Engineer: The target comes from Caenorhabditis elegans Rap guanine nucleotide exchange factor 1 (epac-1): CGYSVMAGKAEKILEYVLETRIDALGDDISELDVFVEDFILTHDAFMPDNTVCNFLKSYYFRTPYRATRDSITDSCTEEVRCKRRVVQFVYVWCSLLRVNFFLNPVTNSFVEELFCHVIDDRKRLGGMEDILTRIGSIR

The starting design is a 100-residue minibinder: DPFKLLRKARQYLSEGQHDRALDVLEKALSIDPDDPYVWYWMGWVYRKMGDLEKAAEHFERAVELAPDDELYLKFLARVYEELGRKEEAEKLYERARELE

Co-folded model of the target and the binder:
Amino acid sequence: CGYSVMAGKAEKILEYVLETRIDALGDDISELDVFVEDFILTHDAFMPDNTVCNFLKSYYFRTPYRATRDSITDSCTEEVRCKRRVVQFVYVWCSLLRVNFFLNPVTNSFVEELFCHVIDDRKRLGGMEDILTRIGSIR
Amino acid sequence: DPFKLLRKARQYLSEGQHDRALDVLEKALSIDPDDPYVWYWMGWVYRKMGDLEKAAEHFERAVELAPDDELYLKFLARVYEELGRKEEAEKLYERARELE
């Protein structure tokens, strides 16, 4: 697998944000987290908006695979958890940047694209209602 | 023109150029002094600089201009908490939760 050292580091930072900081906020995503704030304020310097959006899309569609039958239910739950992390991150992102987020065509169109994916996934995955509510409130 | 100034301010802040970010935000205030979003950004810059008193002043103005904005309330509450004004912070956190 090939990746540049700079791109790999940025993606690892964003992955950490999603899996640790966003998860730590739990259901009350409106709470503030200084690490997430700092990433949102400074990522522009090392990870352009379209690169962030592309990584988030890739992460959204992860389908974790486990070889044991004990982890089959965990795999479906983990798939929804990945989607929740992305939508929660985008919620924080647009909440902090406000008009700067929506006047940027890259990030604005990404929200619309993500909304469509959540609608589609709700048709086949349980546990998506809170995610749909969250992405709808951004629009 | 105003969102160009806000984008420039974000760029300066991301580069650690706090004084330049403030200069651009002051220009934005000269265009619309009643824009709570500009006051919010200035508060955010002052907080990154460690000037909690000025951060509070600017977040207070944003709250005055948009008193039902839960995010502005939470930013102000956090700065009050950092200043040791815990009871004022808790009242603002409560207001913010009720608006959600």

How does it sit?

Analyst: All structures and binding outcomes here are predictions, untested by experiment. Binder helix 3 lays W41 and W44 against target L41, and Y37 against target L97. Helix 1 reaches target I40 and H43 through R10, while helix 5 covers target L32, E37 and L96.

Engineer: What does Y37W/Y40W do? In helix 3, both tyrosines hydrogen-bond to target backbone, Y37 at L97 and Y40 at L96.

Analyst: Predicted binding is essentially unchanged, so the start remains the template, our best design so far. W37 bonds to the backbone of target L96, while W40 rests against target L41 and L96. New packing may offset lost hydrogen bonding.

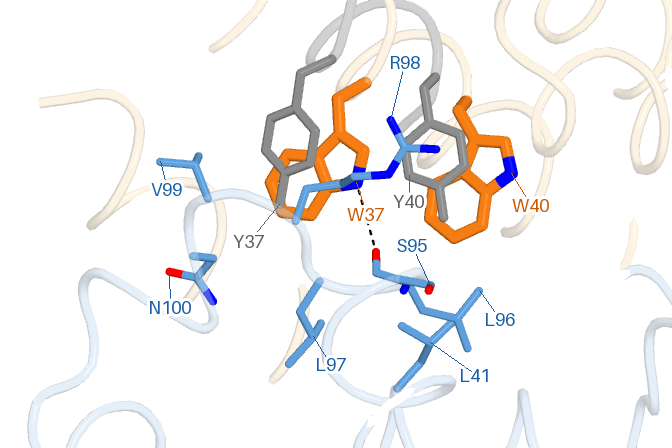
Y37W/Y40W near target L41, L96, L97 and R98, with old side chains gray, new ones orange and target residues blue. Throughout, dashed lines are the polar contacts of just the one model drawn; the description keeps to bonds found in a majority of the models.

Engineer: And W41F? That helix 3 tryptophan touches target L41 and L97.

Analyst: It is predicted to bind far better and becomes the template. F41 keeps only target L41, while binder Y37 gains a backbone hydrogen bond at target L96. The smaller ring may let the helix settle better against this hydrophobic patch.

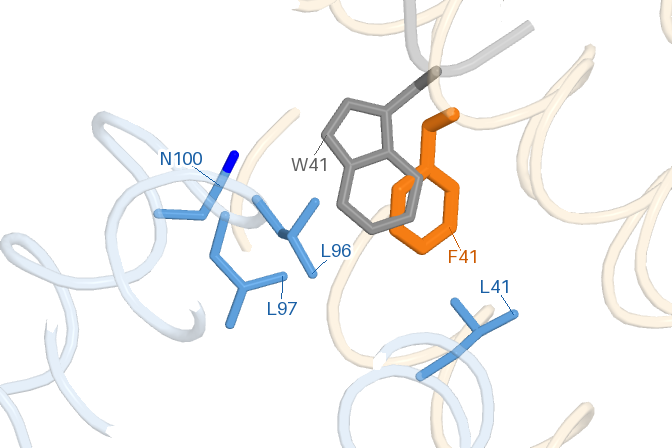
W41F beside target L41, L96 and L97.

Engineer: What about L13M in helix 1, where leucine rests on target L41?

Analyst: That mutation is expected to hurt. Methionine only grazes target T42, and binder Y37 and Y40 each lose a bond to target backbone. Branched leucine probably seats this region better than a flexible chain.

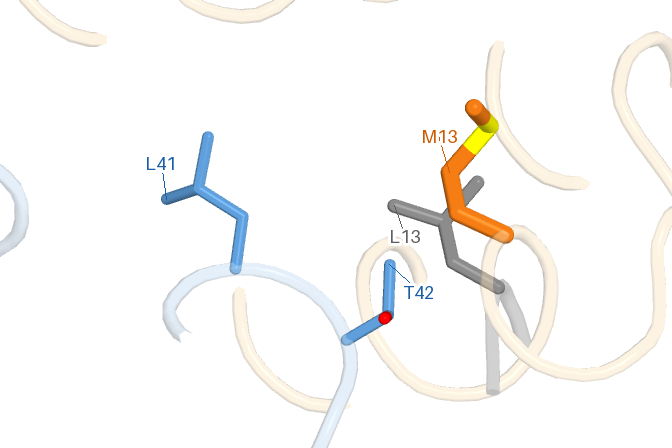
L13M beside target L41 and T42.

Engineer: In helix 5, K74 hydrogen-bonds to the side chain and backbone of target S30 and touches L32. How does K74R fare?

Analyst: It underperforms badly in silico. Arginine keeps the charge but loses those bonds, scarcely reaching either residue. Lysine's compact amino group seems to fit this target loop better than a broad guanidinium.

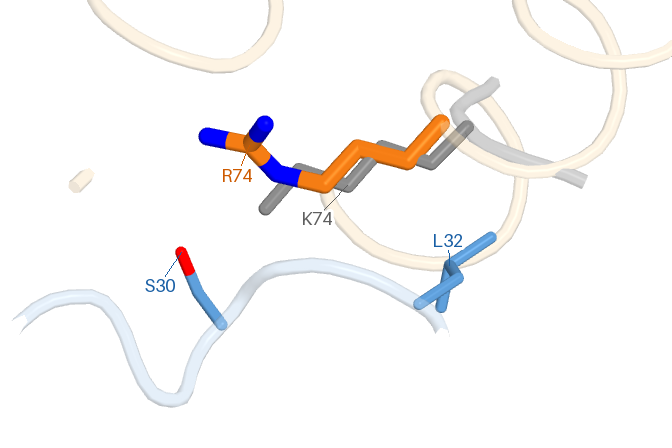
K74R beside target S30 and L32.

Engineer: And Y37F? The binder's tyrosine now bonds to the backbone of target L96 and L97 and lies against L97 and R98.

Analyst: There is little predicted difference, and tyrosine stays. Phenylalanine loses those bonds but contacts target L97, R98 and N100, suggesting that the ring matters more than the hydroxyl.

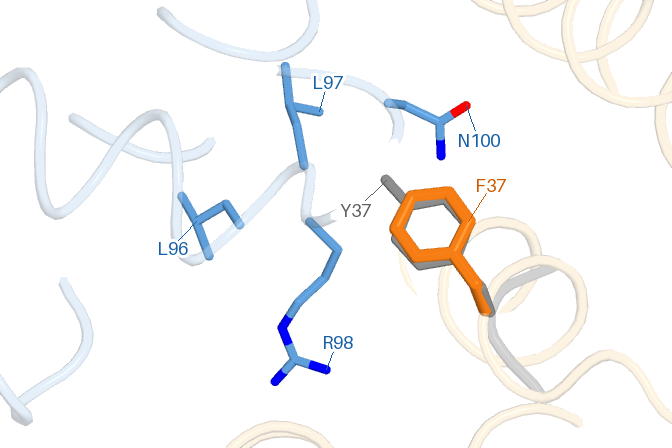
Y37F among target L96, L97, R98 and N100.

Engineer: R7, in helix 1, has no stable target partner. What happens with R7Q?

Analyst: Predicted binding holds level, so the template stands. Glutamine hydrogen-bonds to target N100, but binder Y37 and K74 each lose a contact, which may cancel the gain.

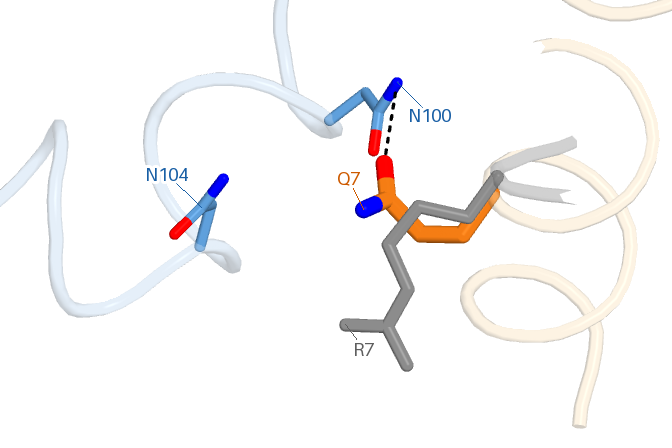
R7Q near target N100 and N104.

Engineer: How about L6W/S14G in helix 1? L6 skims target N100, and S14 sits against target T42 and A45.

Analyst: The pair is a slightly better predicted binder and becomes the template. W6 packs against target L97 and N100, G14 makes only faint contact, and binder R10 gains bonds to target H43 and D49. This trial alone cannot apportion the credit.

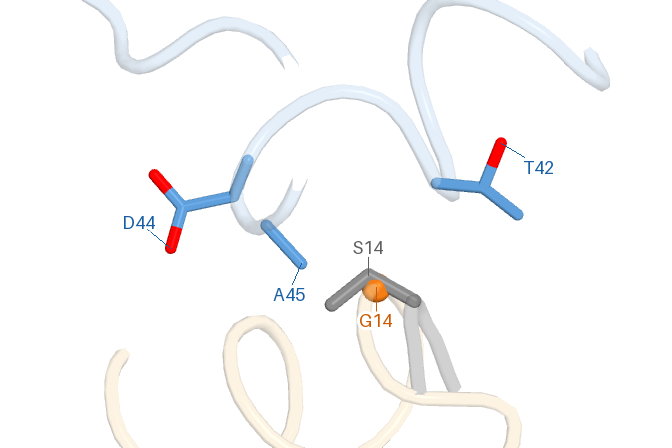
S14G beside target T42, D44 and A45.

Engineer: Then W6L/G14S/E70S? It reverses both of those mutations and replaces a helix 5 glutamate with no lasting target contact.

Analyst: Predicted binding is sharply reduced. S70 has no stable partner either, and binder R10 loses target H43 and D49. The reversions alone recreate the W41F design, which trails only slightly, so E70S is implicated. Its contacts do not explain why.

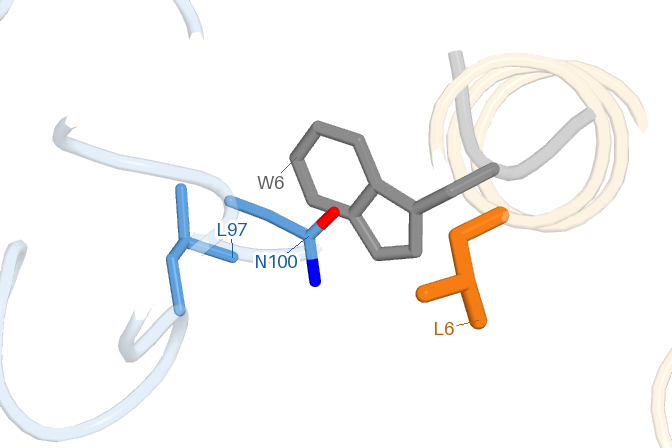
W6L beside target L97 and N100.

Engineer: What of the same reversions in W6L/G14S/F41I? The binder's F41 lies on target L41.

Analyst: This is a much poorer predicted binder. I41 makes no steady contact, and binder L13 also loses target L41. Given the W41F design's showing, isoleucine is the likely cause, perhaps too short to fill the space that phenylalanine occupies.

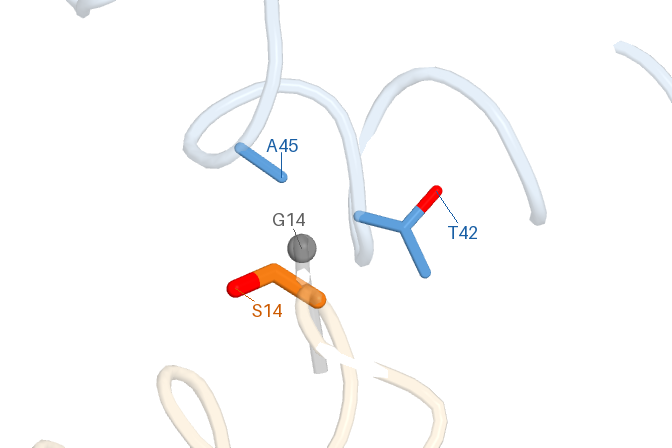
G14S beside target T42 and A45.

Engineer: And W6L/G14S/Y37W? In the template, Y37 bonds to the backbone of target L97 and leans on L97 and R98.

Analyst: It is predicted to bind far worse. W37 keeps those contacts and adds a backbone bond at target L96, so local contacts offer no explanation, though binder L13 loses target L41. W37 is tolerated alongside W40 and W41 in the first trial, so its cost probably depends on its neighbors.

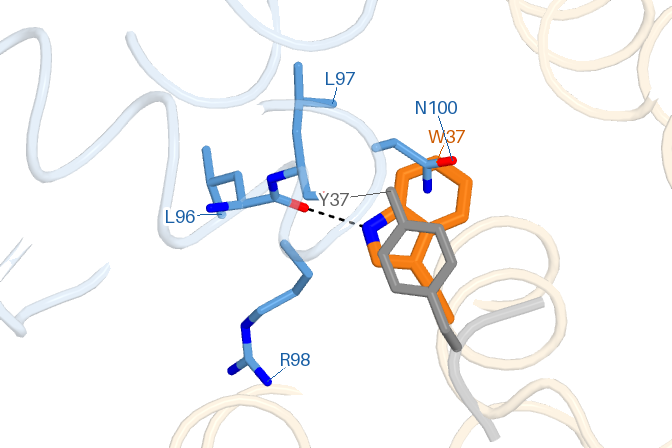
Y37W among target L96, L97, R98 and N100.

Engineer: What about W6L/Q11K/G14S? Q11, in helix 1, just brushes target D44.

Analyst: It roughly ties in silico, and the template stays. Lysine also only brushes target D44, forming no salt bridge, while S14 contacts target T42, D44 and A45. A nearby opposite charge apparently adds little by itself.

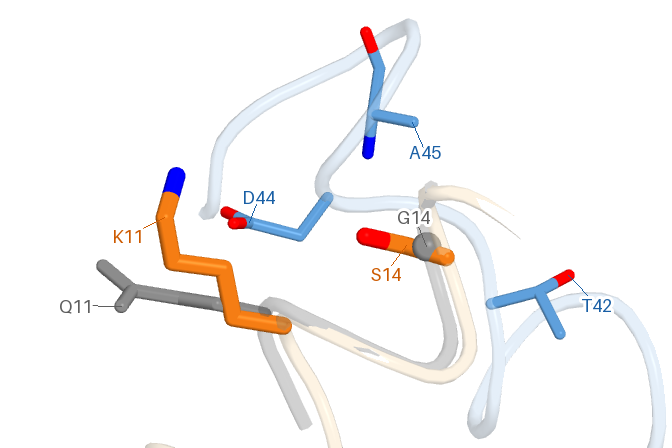
Q11K/G14S near target T42, D44 and A45.

Engineer: And W6L alone, replacing the binder tryptophan that lies against target L97 and N100?

Analyst: Predicted binding is slightly improved, making this the template. L6 hardly meets target N100, but binder R7 pairs with target D44, and binder R10 bonds to the backbone of target L41. The tryptophan looks dispensable, which points to S14G for the earlier gain. Glycine may let helix 1 sit closer.

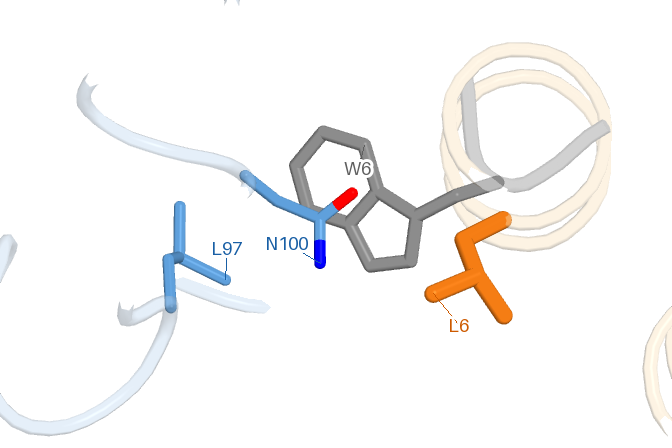
W6L near target L97 and N100.

Engineer: How does G14S/F75L do? G14 skims target T42 and A45, while F75 in helix 5 covers target L32, E37 and L96.

Analyst: It is expected to hurt greatly. S14 touches target T42, but L75 merely grazes target E37. Serine costs little in the W41F design, so the likely problem is that leucine cannot span the surface the ring covers.

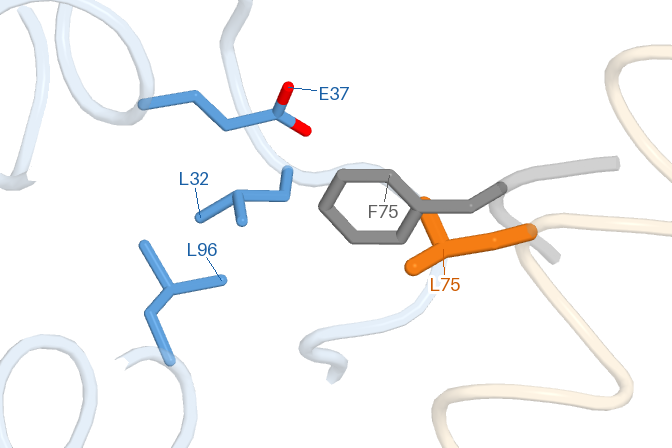
F75L among target L32, E37 and L96.

Engineer: What about F3H? That helix 1 ring contacts target N100, L103 and N104.

Analyst: Predicted binding is about the same, and phenylalanine stays. Histidine keeps only target L103, suggesting that the asparagine contacts contribute little.

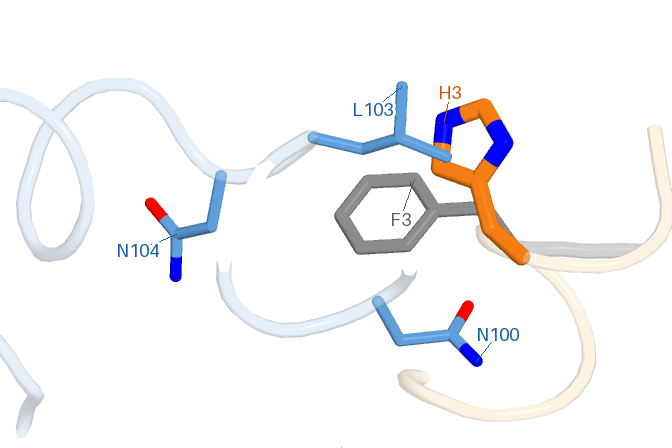
F3H beside target N100, L103 and N104.

Engineer: Which design comes out best overall?

Analyst: S14G/W41F, which has a confidently modelled interface and is predicted to bind far better than the start: DPFKLLRKARQYLGEGQHDRALDVLEKALSIDPDDPYVWYFMGWVYRKMGDLEKAAEHFERAVELAPDDELYLKFLARVYEELGRKEEAEKLYERARELE

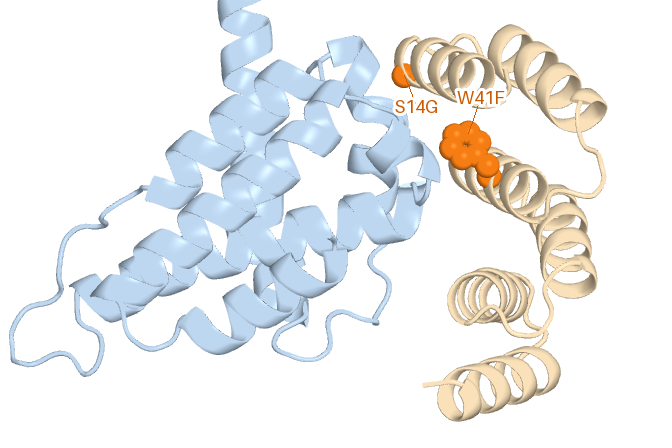
The final complex, with the target pale blue, the binder pale orange and the S14G/W41F changes as orange spheres.

Engineer: So what does this target want from a binder?

Analyst: The predictions favor well-sized aromatic rings over target L41, L96 and L97, supplied by binder Y37, F41, W44 and F75. At binder position 41, phenylalanine beats both tryptophan and isoleucine, while 37 accepts tyrosine or phenylalanine. They also favor leucine at 13, lysine at 74 for the target's S30 loop and, slightly, glycine at 14.

Around that core, binder R10 bonds to target backbone, and binder D69 and R78 pair with target R98 and E37, though no trial varies them. Binder positions 3, 6, 7 and 11 look more forgiving. The predictions argue against L13M and K74R and, by inference from combined mutations, against F41I, E70S, F75L, and Y37W alongside Y40 and F41.